A protein surface that mixes hydrophobic and charged side chains poses a double problem: a binder has to cover the greasy groups while leaving the charges with either water or a suitable partner. The site considered here, on large ribosomal subunit protein uL23, is such a surface, and the design facing it is a helical minibinder of 65 residues.

Target sequence: MNPHQIIKRPLITEKNTNLMRFNKYSFEVDRNATKPQIKRAIEEIFNVRVTAVHTMNVRGKLRRRGRQYGYTADWKKAIVTLAEGDRIDLFEGA

Starting binder: PSPAEAARLRQRIRNNRKPLRLLLRIRRRHIAEHGGEMDPELREIDALIRAARRKIREARRALRQ

Here is the predicted structure of the unmutated complex.
Amino acid sequence: MNPHQIIKRPLITEKNTNLMRFNKYSFEVDRNATKPQIKRAIEEIFNVRVTAVHTMNVRGKLRRRGRQYGYTADWKKAIVTLAEGDRIDLFEGA
Amino acid sequence: PSPAEAARLRQRIRNNRKPLRLLLRIRRRHIAEHGGEMDPELREIDALIRAARRKIREARRALRQ
Repeated sequence: MNPHQIIKRPLITEKNTNLMRFNKYSFEVDRNATKPQIKRAIEEIFNVRVTAVHTMNVRGKLRRRGRQYGYTADWKKAIVTLAEGDRIDLFEGA
Repeated sequence: PSPAEAARLRQRIRNNRKPLRLLLRIRRRHIAEHGGEMDPELREIDALIRAARRKIREARRALRQ
């Protein structure tokens, strides 16, 4: 699976930004991606070493669409931990 | 630049090229799904793209000096 198909977007929220202090970075990933696939994709794209991958399913939200209700799609979140000394500088606060 | 500085600058370029490609792919997908209307997520994606491009451009400029 192509790394760009695995990593769908970075998650830049205040909570996830605080995790960066502990060398943890959060991403939305393909629902079918496995932990080894996520690890390899992050290492290839960002040129870092990943020591841990945690994944979780995030339930879609109930949303009004005009007069009807619908659920947004469930998605998969991954939190990766980088080896000591490795950073993803693109996401660090300027 | 010194050999050590040039190595650091080249590494900075390498470290930002693949993330830039990812962000451009994410932007393209977002527009296809949402019709190109500017929204907060698209603005955030564009800010990251600008940051990555700036880092690459600055490193390339420094290498030429």

At the outset, the binder's first helix sets K18, P19 and L22 against target I45, and R25, I26 and R29 along target H4, K8 and R9. From the second helix, E41, E44, L48 and K55 meet target R9, I12, F91 and D89, respectively. Both chains have an E44, so keep the two apart.

Each variant makes one edit to the running best and is compared with it. All structures and binding changes are computed predictions, and none has been measured.

## Variant 1: R25H

R25H — predicted effect: strongly favorable for binding. Histidine lies against target H4, as arginine did. Nearby, binder L22 gains contact with target F46, while binder K18 loses its packing and salt bridge with target E44. One reading is that a compact ring suits H4 better than a long cation and lets the helix settle onto the hydrophobic surface. R25H is carried forward.

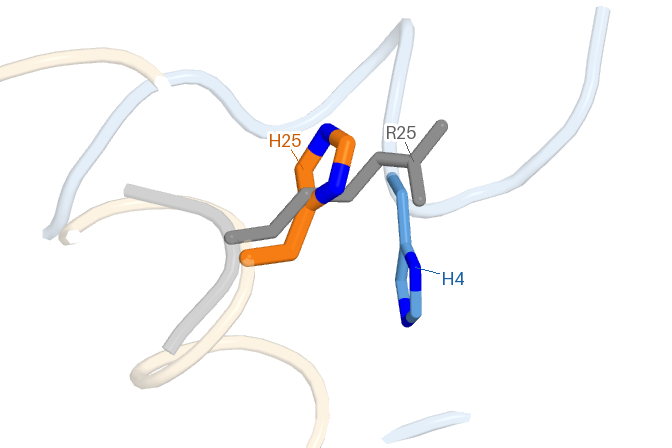
R25H beside target H4, with the old side chain in gray, the new one in orange and the target's residues in blue. Throughout, dashed lines are the polar contacts of just the one model drawn; a bond that most other predictions lack is treated as absent in the text.

## Variant 2: E44L

The E44L variant is predicted to leave this binder better able to bind the target. Binder position 44, on the second helix, touches target loop residue I12 before and after the edit. Isoleucine offers a carboxylate nothing to pair with, so removing the charge beside it plausibly accounts for the gain. E44L joins R25H in the running best.

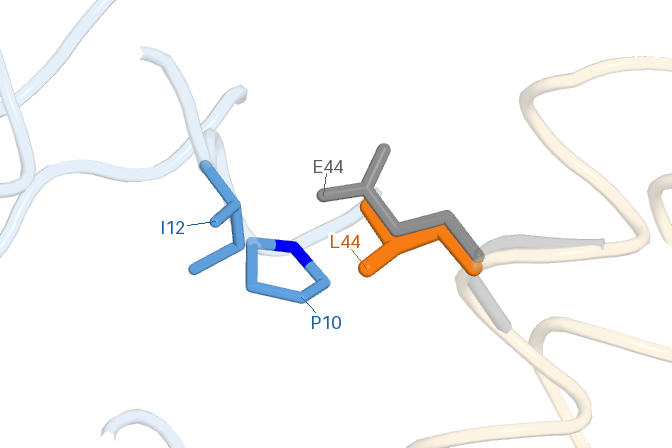
The binder's E44L edit with target P10 and I12.

## Variant 3: L22T

The short version for L22T: much worse predicted binding. Binder L22 nestles among target H4, I7, I45 and F46, whereas the threonine variant cannot be placed reliably on the target. A shorter side chain bearing a hydroxyl probably fills this largely nonpolar space poorly. L22 stays.

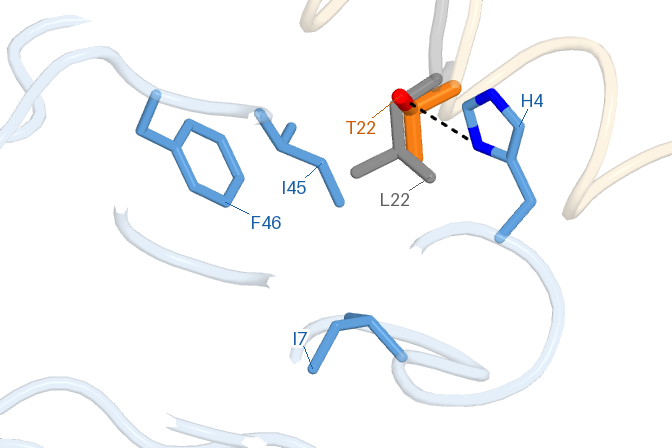
L22T among target H4, I7, I45 and F46.

## Variant 4: H25L

For H25L, the computed effect is strongly unfavorable for binding. Leucine still reaches target H4, but binder L22 loses touch with target F46. Hydrophobicity alone seems insufficient at position 25, where histidine's flat shape or polar nitrogens may matter. The running best keeps H25.

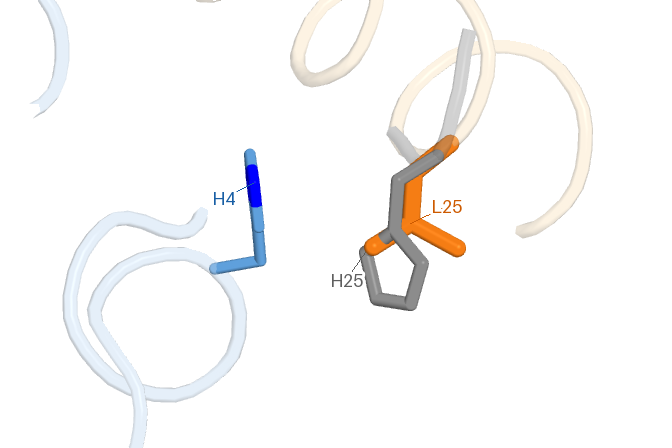
H25L next to target H4.

## Variant 5: H25R

The H25R variant is expected to leave the binder far less able to bind. The restored arginine contacts target H4, and binder K18 gains a hydrogen bond to the backbone of target E44, but binder L22 again parts from target F46. This reversal supports the first comparison, now with E44L present, and it is not kept.

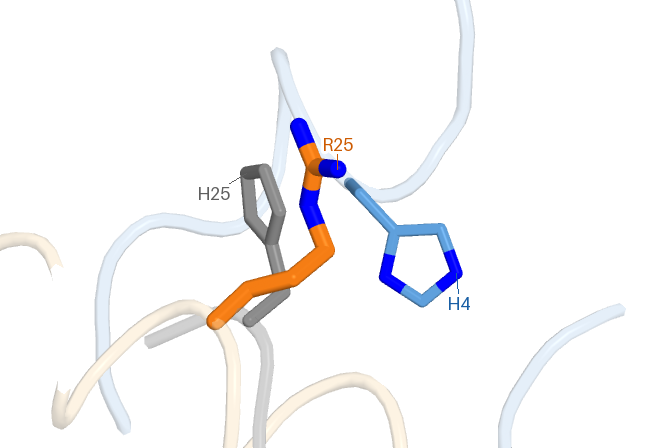
H25R alongside target H4.

## Variant 6: P19V

In short, P19V is predicted to bind much worse. Binder P19 rests on target I45 and F46, and with valine no dependable binding arrangement emerges. Proline is usually unwelcome in a helix, yet here its ring, or the local backbone shape it imposes, may be what fits the target. P19 remains.

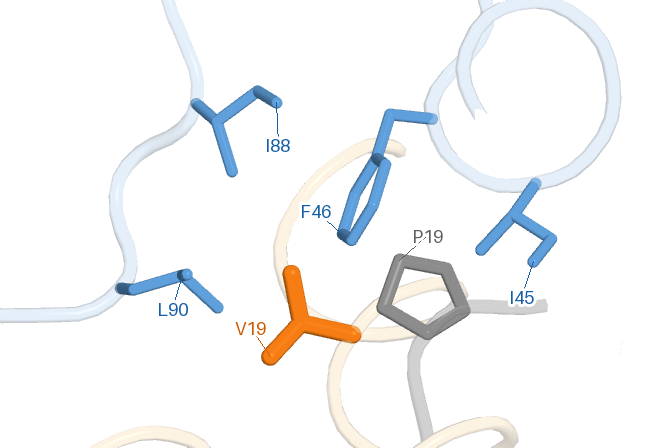
P19V with target I45, F46, I88 and L90.

## Variant 7: I26P

I26P — modelled effect: strongly unfavorable for binding. Binder I26 lies across target strand residues K8 and R9, whose side chains offer nonpolar stems beneath their charged tips. The variant's placement is uncertain. Proline lacks the backbone NH needed for a helical hydrogen bond, so it may distort the first helix as well as giving up isoleucine's fit. The edit is dropped.

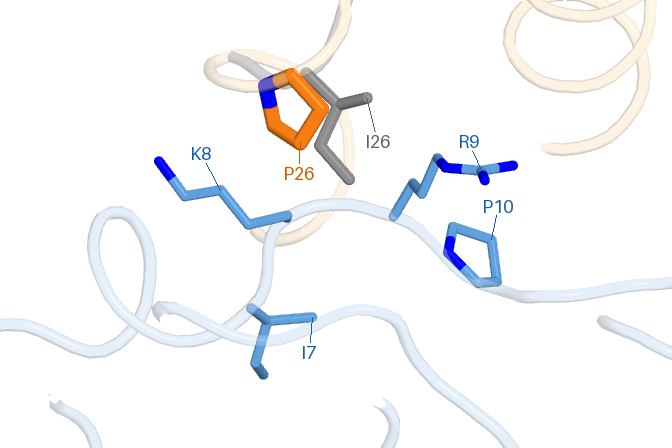
I26P, laid onto the earlier design's pose, with target I7, K8, R9 and P10.

## Variant 8: K55D

The K55D variant is predicted to make the binder much less able to bind. In the running best, K55 leans on target L90; aspartate makes no consistent contact, although binder K18 regains its salt bridge with target E44. Aspartate is probably too short to reach L90, and it may be repelled by target D89, the lysine's partner in the starting design. K55 is retained.

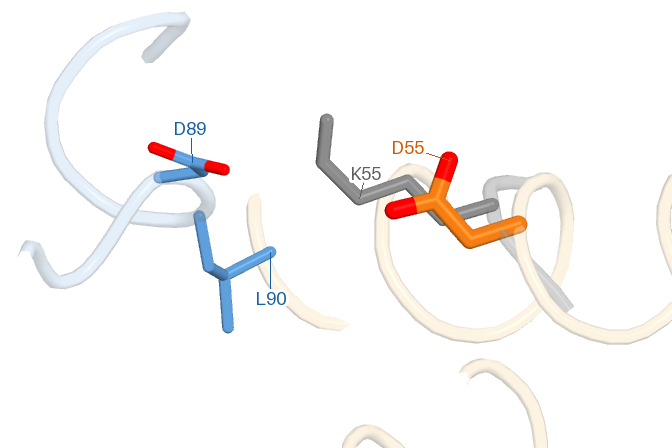
K55D near target D89 and L90.

## Variant 9: L22H

The short version for L22H: binding is expected to be far worse. Leucine's contacts with target H4, I7, I45 and F46 give way to a complex too uncertain to interpret. Histidine is larger than threonine and also fares badly, which suggests that this spot needs nonpolar character and a matching shape as well as bulk. Leucine stays.

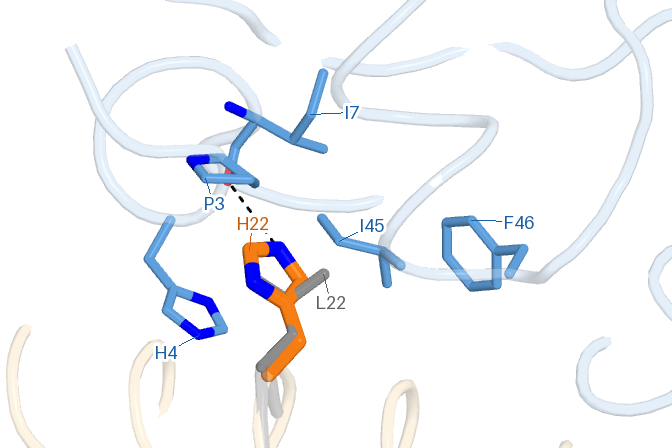
L22H among target P3, H4, I7, I45 and F46.

## Variant 10: L48F

For L48F, the predicted effect is strongly unfavorable for binding. Binder L48, on the second helix, sits against target F91. Pairing two aromatic rings might seem attractive, but the variant has no well-defined position on the target. The wider, more rigid ring may not fit the space that leucine occupies. L48 is kept.

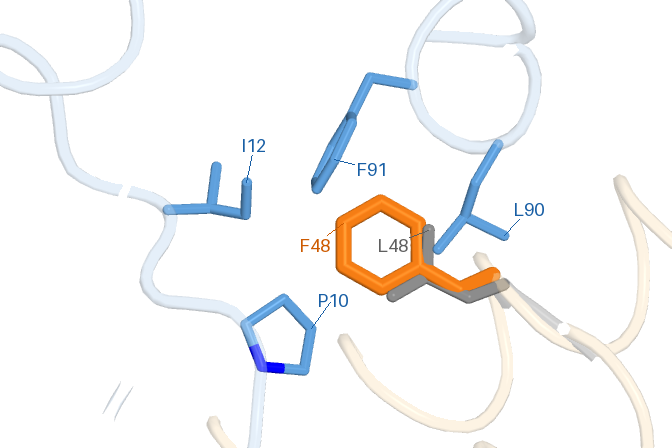
L48F with target P10, I12, L90 and F91.

## Variant 11: K18F

The K18F variant is computed to leave the binder far less able to bind. Binder K18 touches target I45 and, in some variants, interacts with target E44. With phenylalanine, the docking is unreliable. Lysine's flexible stem and charged tip may suit this border between nonpolar and acidic residues in a way that a ring cannot. K18 remains.

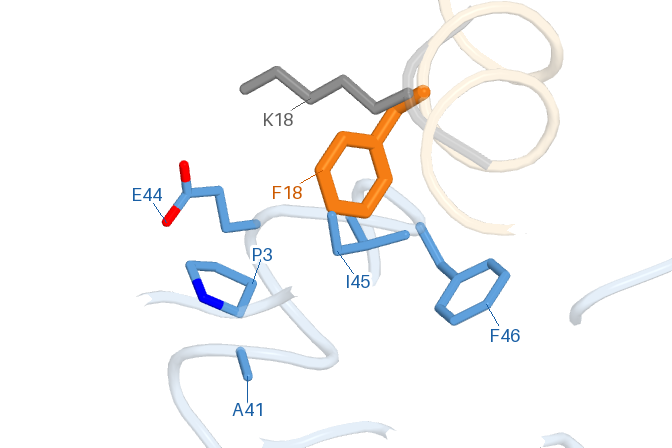
K18F, superimposed on the earlier design's pose, with target P3, A41, E44, I45 and F46.

## Variant 12: L44T

In brief, L44T brings essentially no change in predicted binding. Threonine contacts target I12, just as leucine does. Since a small, neutral, polar residue serves about equally well, the earlier gain at binder position 44 probably owes more to removing glutamate than to any special fit of leucine. The running best keeps L44.

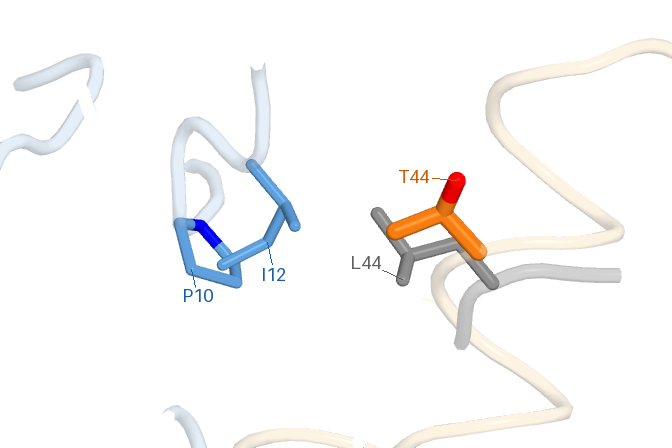
L44T beside target P10 and I12.

## Variant 13: I26Y

I26Y — expected effect: strongly unfavorable for binding. Isoleucine covers target K8 and R9, but the tyrosine variant yields no trustworthy complex. Aromatic rings can interact well with cations when the geometry allows. Here the long phenol side chain may simply be too large to sit between the binder's helix and the target's strand. I26 stays.

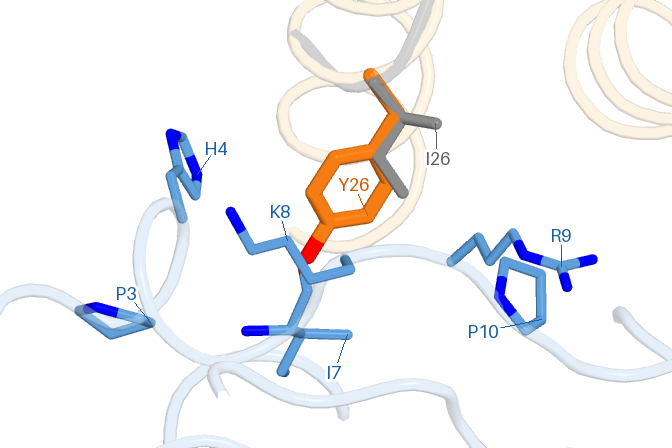
I26Y, overlaid on the earlier design's pose, with target P3, H4, I7, K8, R9 and P10.

## Variant 14: I26W

The I26W variant is predicted to leave the binder much less able to bind. Once more, a defined contact with target K8 and R9 is replaced by an uncertain placement. Taken with proline and tyrosine, tryptophan suggests that this position prefers a moderately sized aliphatic side chain on an intact helix. The running best is unchanged.

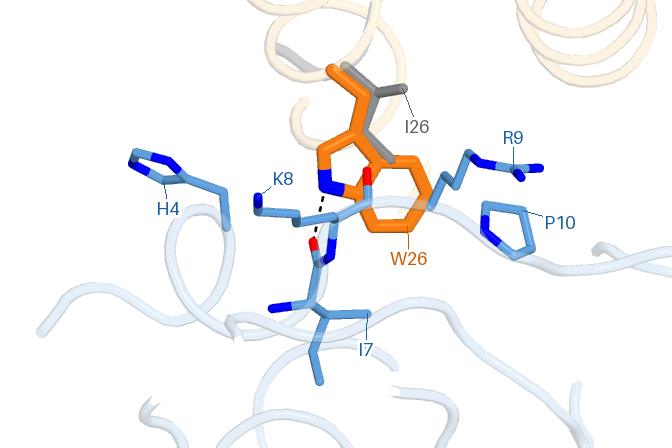
I26W with target H4, I7, K8, R9 and P10.

## Variant 15: R29M

The short version for R29M: far worse modelled binding. Binder R29 lies along target K8 and donates hydrogen bonds to the backbone of target I7 and K8. The methionine variant settles into no clear binding mode. Methionine is long but its side chain cannot donate those bonds, which seem to outweigh any repulsion between arginine and the target's lysine. R29 is retained.

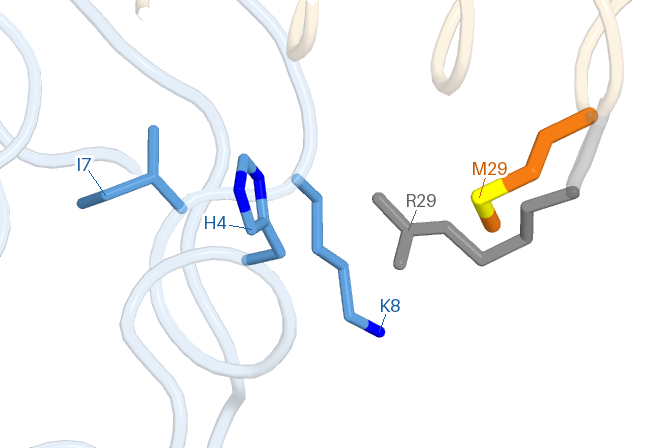
R29M near target H4, I7 and K8.

## Variant 16: H25K

For H25K, the computed effect is strongly unfavorable for binding. Lysine touches target H4 as histidine does, so the contacts do not explain the loss. Arginine, leucine and lysine all reach this partner and all fall far short of histidine: the presence of a contact says little about its quality. H25 stays.

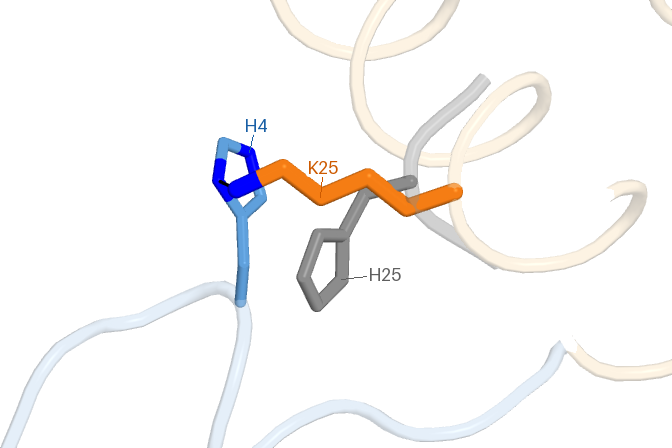
H25K beside target H4.

## Variant 17: L23F

The L23F variant is expected to leave the binder better able to bind the target. Binder L23, on the first helix, only grazes target L90, whereas phenylalanine presses against target F46, L90 and F91. Binder P19 also gains contact with target L90, and binder K55 recovers its salt bridge with target D89. The ring appears to fill hydrophobic space that leucine leaves open. The same substitution fares badly at position 48, where leucine is already engaged. L23F is carried forward.

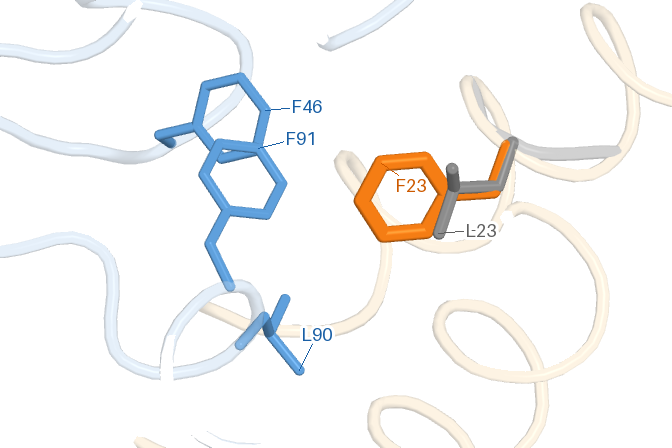
L23F with target F46, L90 and F91.

## The overall best and what the target favors

The overall best is L23F+R25H+E44L, which has a confidently modelled interface and is predicted to bind far better than the starting design.

Final binder: PSPAEAARLRQRIRNNRKPLRLFLHIRRRHIAEHGGEMDPELRLIDALIRAARRKIREARRALRQ

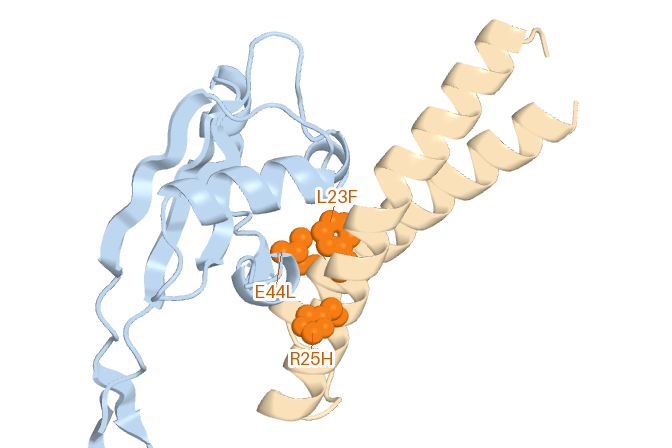
The whole final complex, with the target in pale blue, the binder in pale orange and the side chains changed by L23F+R25H+E44L as orange spheres.

The predictions favor a closely fitted hydrophobic center. Binder P19, L22 and F23 together cover target I7, I45, F46, L90 and F91, with proline preferred at 19, leucine at 22 and an aromatic ring at 23. From the second helix, L48 meets target I12, F91 and A94, and A52 touches target L90. Binder position 44 does better uncharged beside target I12, with leucine and threonine about equal. Further along the first helix, histidine at 25 is favored against target H4, and isoleucine at 26 against target K8 and R9.

Around this center, the predictions favor long, positively charged side chains that also pack: binder R29 hydrogen-bonding to the backbone of target K8, binder K55 pairing with target D89 while lying on L90, and binder K18 resting on target E44 and I45. Binder N15 hydrogen-bonds to target N47 and binder E41 forms a salt bridge with target R9, although no variant tests either.

The predictions weigh against polar residues at binder position 22, aromatic rings at 18, 26 and 48, and acidic side chains at 44 and 55. They also disfavor valine at 19, proline at 26, methionine at 29, and leucine or a long cation at 25. Extra bulk is favored where a side chain falls short of a hydrophobic surface, as at 23, and is best avoided where the existing residue already fits.